User: My target is the MerR-type helix-turn-helix domain of Bacillus subtilis multidrug-efflux transporter 1 regulator: YYSIGEVSKLANVSIKALRYYDKIDLFKPAYVDPDTSYRYYTDSQLIHLDLIKSLKYIGTPLEEMKKAQDL

My starting antibody Fv is: VH: QVQLVQSGAEVKKPGASVKVSCKASGYTEVSPAIHWVRQAPGQGLEWMGYISLTRGTAKYNEKFRGKATMTSDTSASTAYMELSSLRSDDTAVYYCARILKGETHLIYWGQGTTVTVSS VL: DIVMTQSPSTLSASVGDRVTITCKASQDISDQLAWYQQKPGKAPKLLISDADDLESGVPSRFSGSGSGTEFTLTISSLQPDDFATYFCQQHYSETLTFGQGTKLEIK

Co-folded model of the target and the binder:
């Protein structure tokens, strides 16, 4: 697992953005600590985050981004 | 209406122990963890660890391992912290605190419990 | 542990002054920093989370900025109610740590 801070640094995406993506179900952490709410992600999820960044750069609507991630 | 109500002030002699309580109430979405934070007179804040009200598991700041024991009573929505082998430098205000579910910063604080250790 | 260092330790100012308090982290904590106000005999009160997000009910004269390792709390026009001790706290790591505090005193 990677912490949200580690993902933020590796993917160059703010922690605020990652939390927002969780809130709107665009990019959800693989594990959230039930006592502390700290978010953790898997190695494979970093590839999906790169896709999200690319789709946002070209103006892809939210619902299309969600469908692309699930594939 | 999240509330954290702590037990009253304690005066103890060196070598004694003290048990501080923190009763949680309210209906809003909060994390199950009750955090403990101490503040020595004229000093800053130190995080001591947390206890889960739902699982009863604790995580300690290593500085306080062996000094503090955190427990919970899930049915009473109450967290406890016991300080053992009290010394004069354990004199402090002890706060319990809580976060909103999905957040990581402390927002709800108890009123504090003053523990005074003097000979 | 992530060490948080505040400056100054004590700040003397007058009503109406603009004041700035600085917090430095021993490592990059992104924007995961909170500011608290504490008055004598009272629990800390959250002012700002995530470096710059003003908590509901906190006056707009309070603002926060910064990311990475350096952060500031600014009070744009100091009021009598603002004389207190201020703490920063990182919430990047599950092991929470606080700055040592800045006491804001009336000049």

Where do they meet?

Model: The heavy chain surrounds the target loop from Pro34 to Ser37, especially Asp35. The light chain covers target Tyr38 and a helical patch where hydrophobic Ile15 lies among basic Lys9, Lys16 and Arg19. Numbering is sequential along each chain. All structures and binding effects here are computed, not measured.

User: How would you describe the impact of heavy-chain Pro32→Leu on binding?

Model: Negligible, most likely. In CDR-H1, leucine rests against target Pro34 and Asp35 as proline does. It adds a backbone hydrogen bond to Pro34 without predicted benefit, so the starting design remains the template.

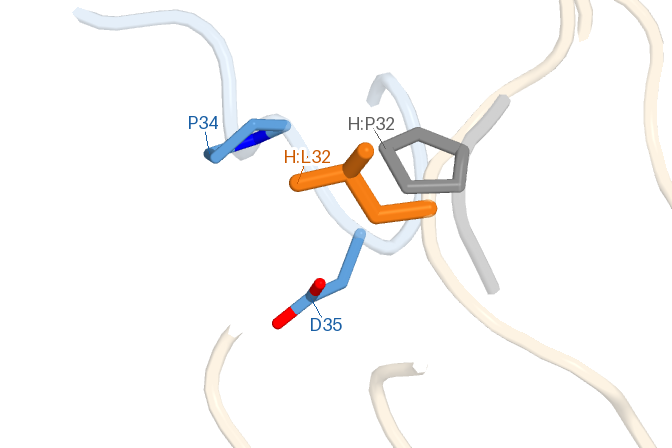
Heavy-chain Pro32→Leu, with the old side chain gray, the new one orange, and target Pro34 and Asp35 blue. Dashes in these pictures mark polar contacts in a single prediction; only those that persist from model to model count as bonds in the text.

User: Is heavy-chain Ala33→Gly + Ile34→Val + Ile107→Ala predicted to strengthen or weaken binding?

Model: Neither; predicted binding stays about the same. Glycine gives up most of alanine's contact with target Asp35, while the other two positions have no consistent target contact before or after.

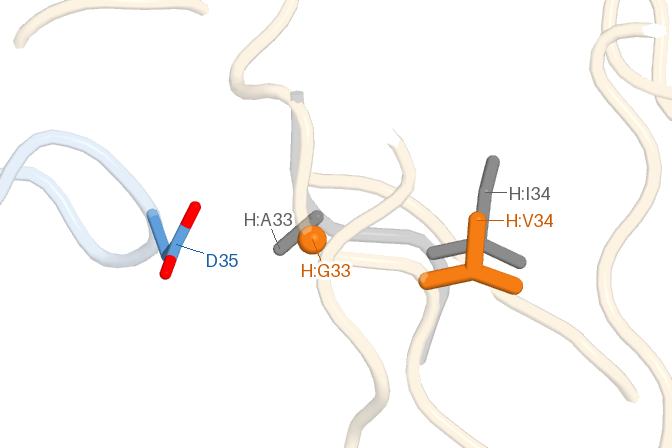
Heavy-chain Ala33→Gly and Ile34→Val, with target Asp35.

User: Would I regret ordering heavy-chain Ser31→Ala + Pro32→Tyr + Ser52→His?

Model: Probably; predicted binding gets worse. In the template, heavy-chain Ser52 hydrogen-bonds to target Asp35, with the other two residues nearby. Larger rings might crowd this loop, but the variant's placement is too uncertain to show a cause.

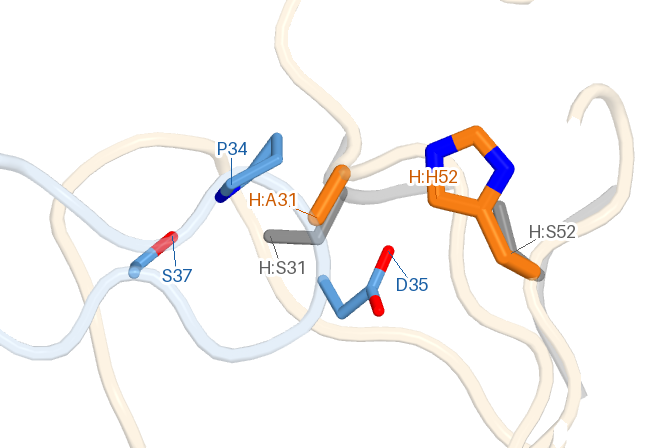
Heavy-chain Ser31→Ala and Ser52→His, with target Pro34, Asp35 and Ser37.

User: Is heavy-chain Ile99→His tolerated without loss of affinity?

Model: Yes, and predicted affinity even improves slightly. This CDR-H3 isoleucine makes no lasting contact, whereas histidine reaches target Thr36, and heavy-chain Ala33 gains a backbone hydrogen bond with target Asp35. A polar ring plausibly suits this polar loop. This variant becomes the template.

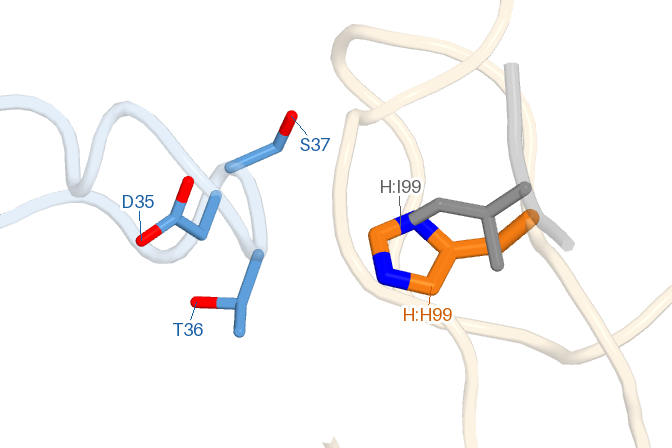
Heavy-chain Ile99→His, with target Asp35, Thr36 and Ser37.

User: Is heavy-chain Ser31→Thr + light-chain Ser30→Asp + light-chain Glu94→Pro worth synthesizing for tighter binding?

Model: Yes, predicted binding improves. Threonine turns a glancing contact into packing against target Asp35 and Thr36, and hydrogen-bonds to Asp35's backbone. The new aspartate stays against target Ile15 and adds hydrogen bonds to its backbone and to target Ser8. Proline keeps contact with target Tyr38, sacrificing a hydrogen bond to Tyr40 but removing a negative charge near Asp33. Any of these could contribute, and all three mutations join the template.

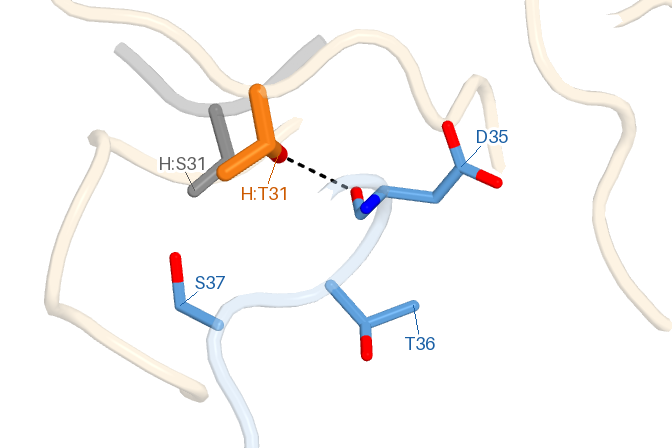
Heavy-chain Ser31→Thr, with target Asp35, Thr36 and Ser37.

User: What impact does heavy-chain Pro32→Asn have on binding?

Model: A negligible one is predicted. Asparagine adds hydrogen bonds to target Pro34 and Asp35, but heavy-chain Thr31, Ser52 and Arg55 each lose some packing, possibly cancelling the gain. The template keeps proline.

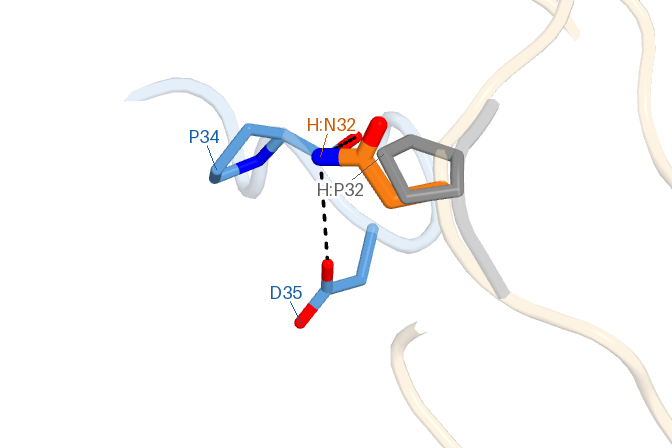
Heavy-chain Pro32→Asn, with target Pro34 and Asp35.

User: Does heavy-chain Gly102→Asp + light-chain Gln32→Leu + light-chain Asp53→Tyr strengthen or weaken binding?

Model: It is predicted to weaken it. Aspartate keeps glycine's backbone bond to target Ser37, leucine still meets target Ile15, and tyrosine loses a faint contact with target Lys16. Elsewhere, heavy-chain Thr31 and light-chain Asp30 lose their hydrogen bonds, so the cost may be indirect.

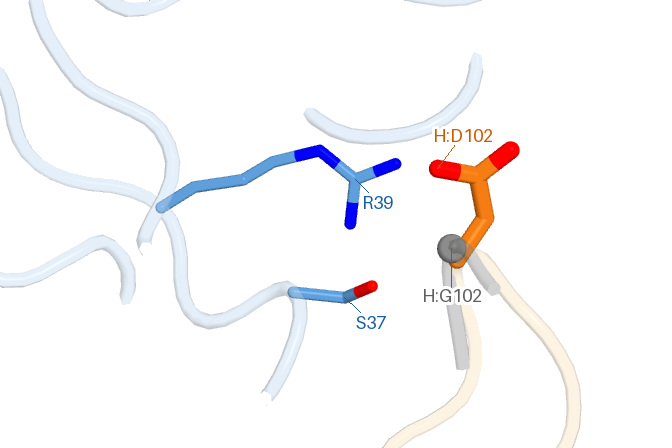
Heavy-chain Gly102→Asp, with target Ser37 and Arg39.

User: Would I regret ordering heavy-chain Pro32→Asn + heavy-chain Leu106→Phe + light-chain Ser93→Asp?

Model: Not really; predicted binding is about unchanged. Asparagine adds a backbone bond to target Pro34, while phenylalanine, like leucine, stays off the target. Light-chain position 93 holds target Tyr38 through its backbone, which aspartate preserves. The template stays.

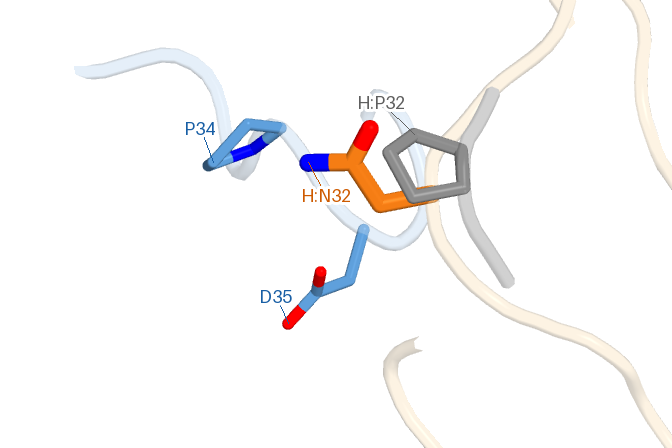
Heavy-chain Pro32→Asn, beside target Pro34 and Asp35.

User: Is heavy-chain Ala33→Asn tolerated without loss of affinity?

Model: No, predicted affinity falls sharply. Alanine sits against target Asp35, bonded backbone to backbone. Asparagine bonds through its side chain instead, and heavy-chain Thr31 loses its hold on target Asp35 and Thr36. Since a glycine-containing variant is tolerated, space here is probably limited.

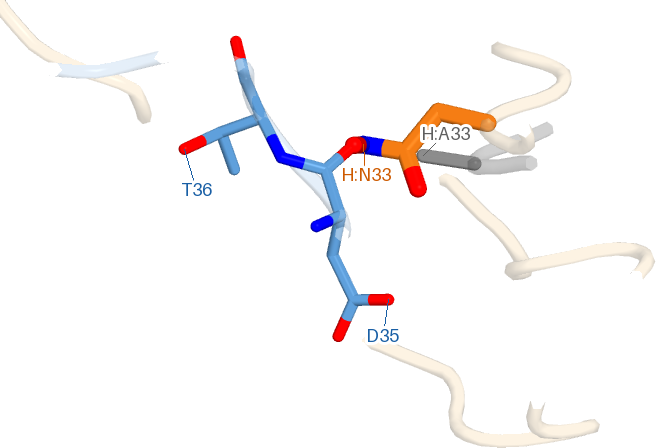
Heavy-chain Ala33→Asn, with target Asp35 and Thr36.

User: Is heavy-chain Pro32→Tyr + heavy-chain Thr54→Asn + light-chain Tyr92→Ser worth synthesizing?

Model: No, it is expected to bind worse. Light-chain Tyr92 covers target Gly5 and Ile15 and hydrogen-bonds to Lys9; serine does none of this. The new tyrosine gains a backbone bond to target Pro34, and asparagine loses only a marginal contact with target Asp35. The missing light-chain ring is a plausible cause, though not isolated.

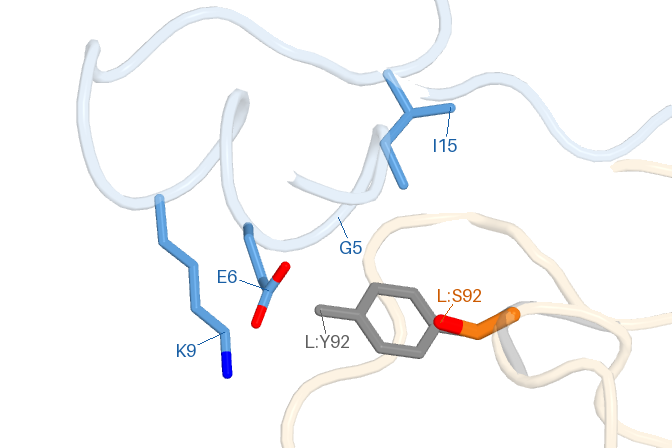
Light-chain Tyr92→Ser, with target Gly5, Glu6, Lys9 and Ile15.

User: How would you describe the impact of heavy-chain Pro32→Lys?

Model: Negligible, by prediction. Lysine touches target Asp35, as proline does, but forms no salt bridge. It gains the backbone bond to target Pro34, while heavy-chain His99 slips off target Thr36.

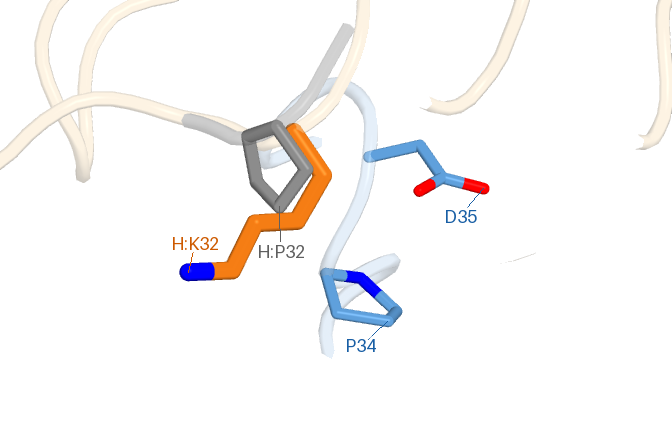
Heavy-chain Pro32→Lys, with target Pro34 and Asp35.

User: Does heavy-chain Glu29→Phe + heavy-chain His99→Thr + light-chain Pro94→Glu strengthen or weaken binding?

Model: Neither; modelled binding is similar. Heavy-chain position 29 remains out of contact, and threonine loses histidine's contact with target Thr36. Glutamate hydrogen-bonds to target Thr36 and Tyr40 but returns a negative charge beside Asp33. These effects may balance, and the template stays.

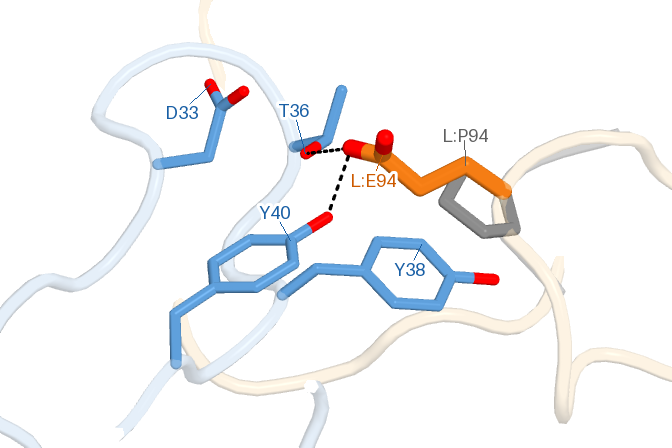
Light-chain Pro94→Glu, with target Asp33, Thr36, Tyr38 and Tyr40.

User: Would I regret ordering heavy-chain Ser52→Ala + heavy-chain Lys101→Thr + light-chain Gln32→Glu?

Model: Probably; computed binding gets worse. Glutamate gains a salt bridge to target Arg19, and threonine, like lysine, only grazes target Ser37. But alanine lacks the hydroxyl that bonds to target Asp35, and heavy-chain Thr31 loses its bond there too. Those losses may outweigh the new charge pair.

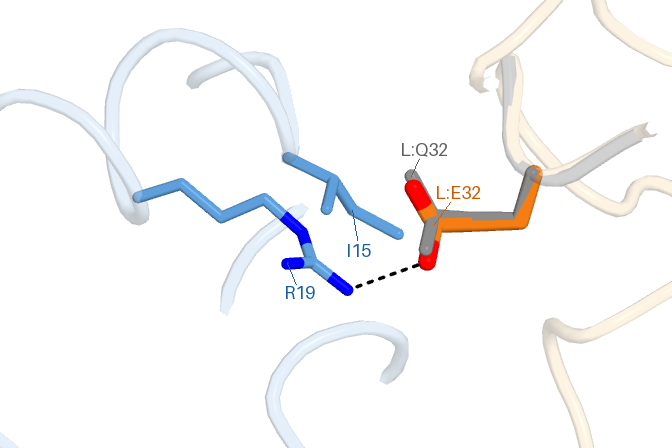
Light-chain Gln32→Glu, with target Ile15 and Arg19.

User: Is heavy-chain Pro32→Asn + heavy-chain Arg55→Thr + light-chain Ser93→Thr tolerated?

Model: Yes, with predicted affinity about unchanged. Arginine's salt bridge to target Asp35 disappears, perhaps offset by asparagine's hydrogen bonds to target Pro34 and Asp35. The light-chain backbone bond to target Tyr38 survives. None of these is carried forward.

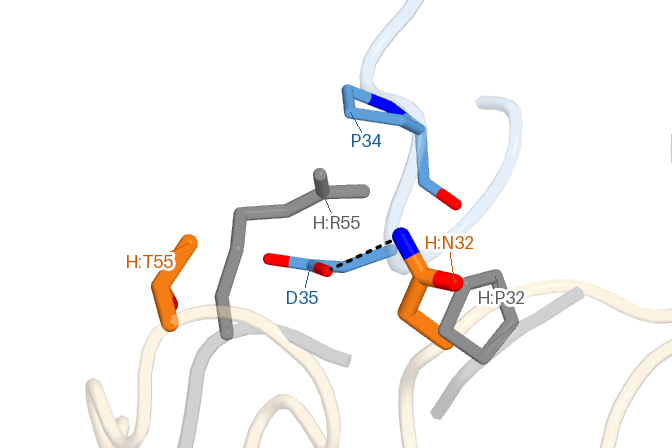
Heavy-chain Pro32→Asn and Arg55→Thr, with target Pro34 and Asp35.

User: Is light-chain Gln32→Ala + Asp53→Trp + Pro94→Ile worth synthesizing?

Model: No, it is predicted to bind far worse. Alanine loses glutamine's contact with target Ile15, tryptophan removes an acid near target Lys16, and light-chain Tyr92 loses its bond to target Lys9. Isoleucine keeps target Tyr38 and adds Thr36. A poorer match to the helical patch could explain the drop, but no single mutation can be blamed.

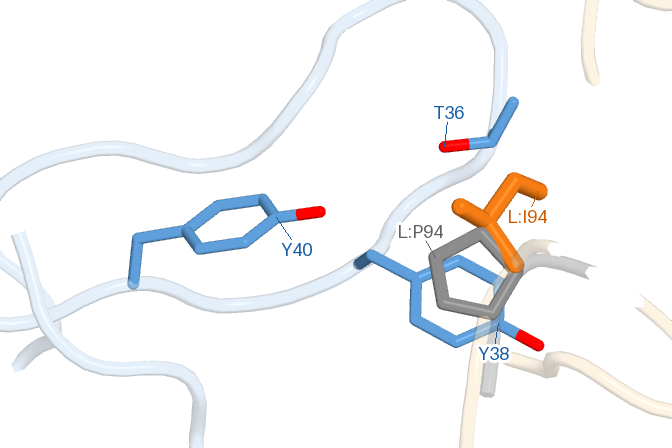
Light-chain Pro94→Ile, with target Thr36, Tyr38 and Tyr40.

User: What is the impact of heavy-chain Pro32→Asn + heavy-chain Leu100→Glu + light-chain Ser93→Asp?

Model: Positive, the predictions suggest, and this becomes the template. Asparagine adds hydrogen bonds to target Pro34's backbone, aspartate keeps the bond to target Tyr38, and heavy-chain Arg55 gains a salt bridge to target Asp33. The same asparagine and aspartate are neutral alongside heavy-chain Leu106→Phe, so either glutamate helps or phenylalanine masks a gain. Glutamate, like leucine, only brushes target Ser37, so its contacts offer no explanation.

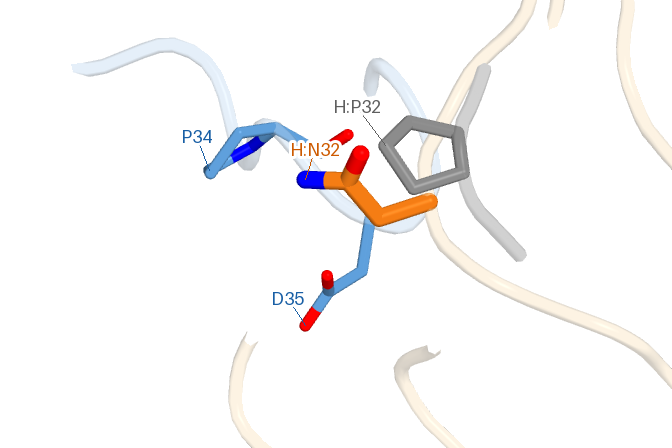
Heavy-chain Pro32→Asn, next to target Pro34 and Asp35.

User: Which design comes out best overall?

Model: This latest template: VH: QVQLVQSGAEVKKPGASVKVSCKASGYTEVTNAIHWVRQAPGQGLEWMGYISLTRGTAKYNEKFRGKATMTSDTSASTAYMELSSLRSDDTAVYYCARHEKGETHLIYWGQGTTVTVSS VL: DIVMTQSPSTLSASVGDRVTITCKASQDIDDQLAWYQQKPGKAPKLLISDADDLESGVPSRFSGSGSGTEFTLTISSLQPDDFATYFCQQHYDPTLTFGQGTKLEIK

It carries heavy-chain Ser31→Thr + Pro32→Asn + Ile99→His + Leu100→Glu and light-chain Ser30→Asp + Ser93→Asp + Glu94→Pro. It is predicted to bind far better than the start, with moderate confidence in the modelled interface.

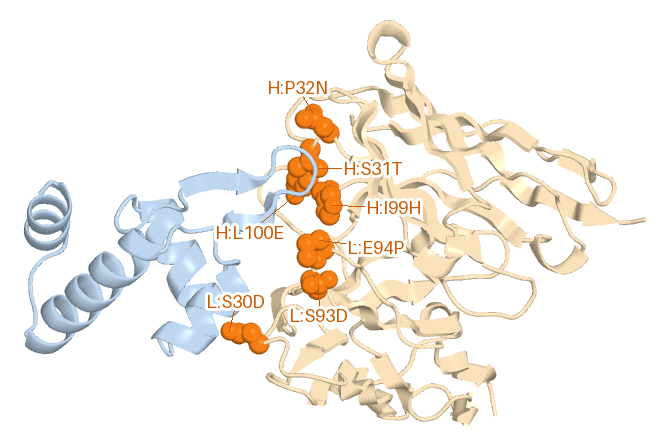
The final complex, with the target pale blue, the binder pale orange and mutated side chains as orange spheres.

User: What does this target want from a binder?

Model: Around target Pro34 to Thr36, the predictions favor hydrogen-bonding side chains such as heavy-chain Thr31 and Ser52, a small residue at heavy-chain 33 and, modestly, histidine at heavy-chain 99. Heavy-chain 32 accepts varied side chains. Target Tyr38 is held by the backbone of light-chain 91 and 93, with light-chain Pro94 alongside.

On the helical patch, they favor light-chain Tyr92 and Gln32 against target Ile15, light-chain Asp30 bonding to target Ser8, and acidic light-chain Asp31 and Asp52 facing target Lys16.

The clearest thing to avoid is enlarging heavy-chain Ala33. Combined mutations also caution against replacing heavy-chain Ser52 or light-chain Gln32, Asp53 and Tyr92. An added hydrogen bond or salt bridge is no guarantee of better predicted binding when neighboring contacts are lost.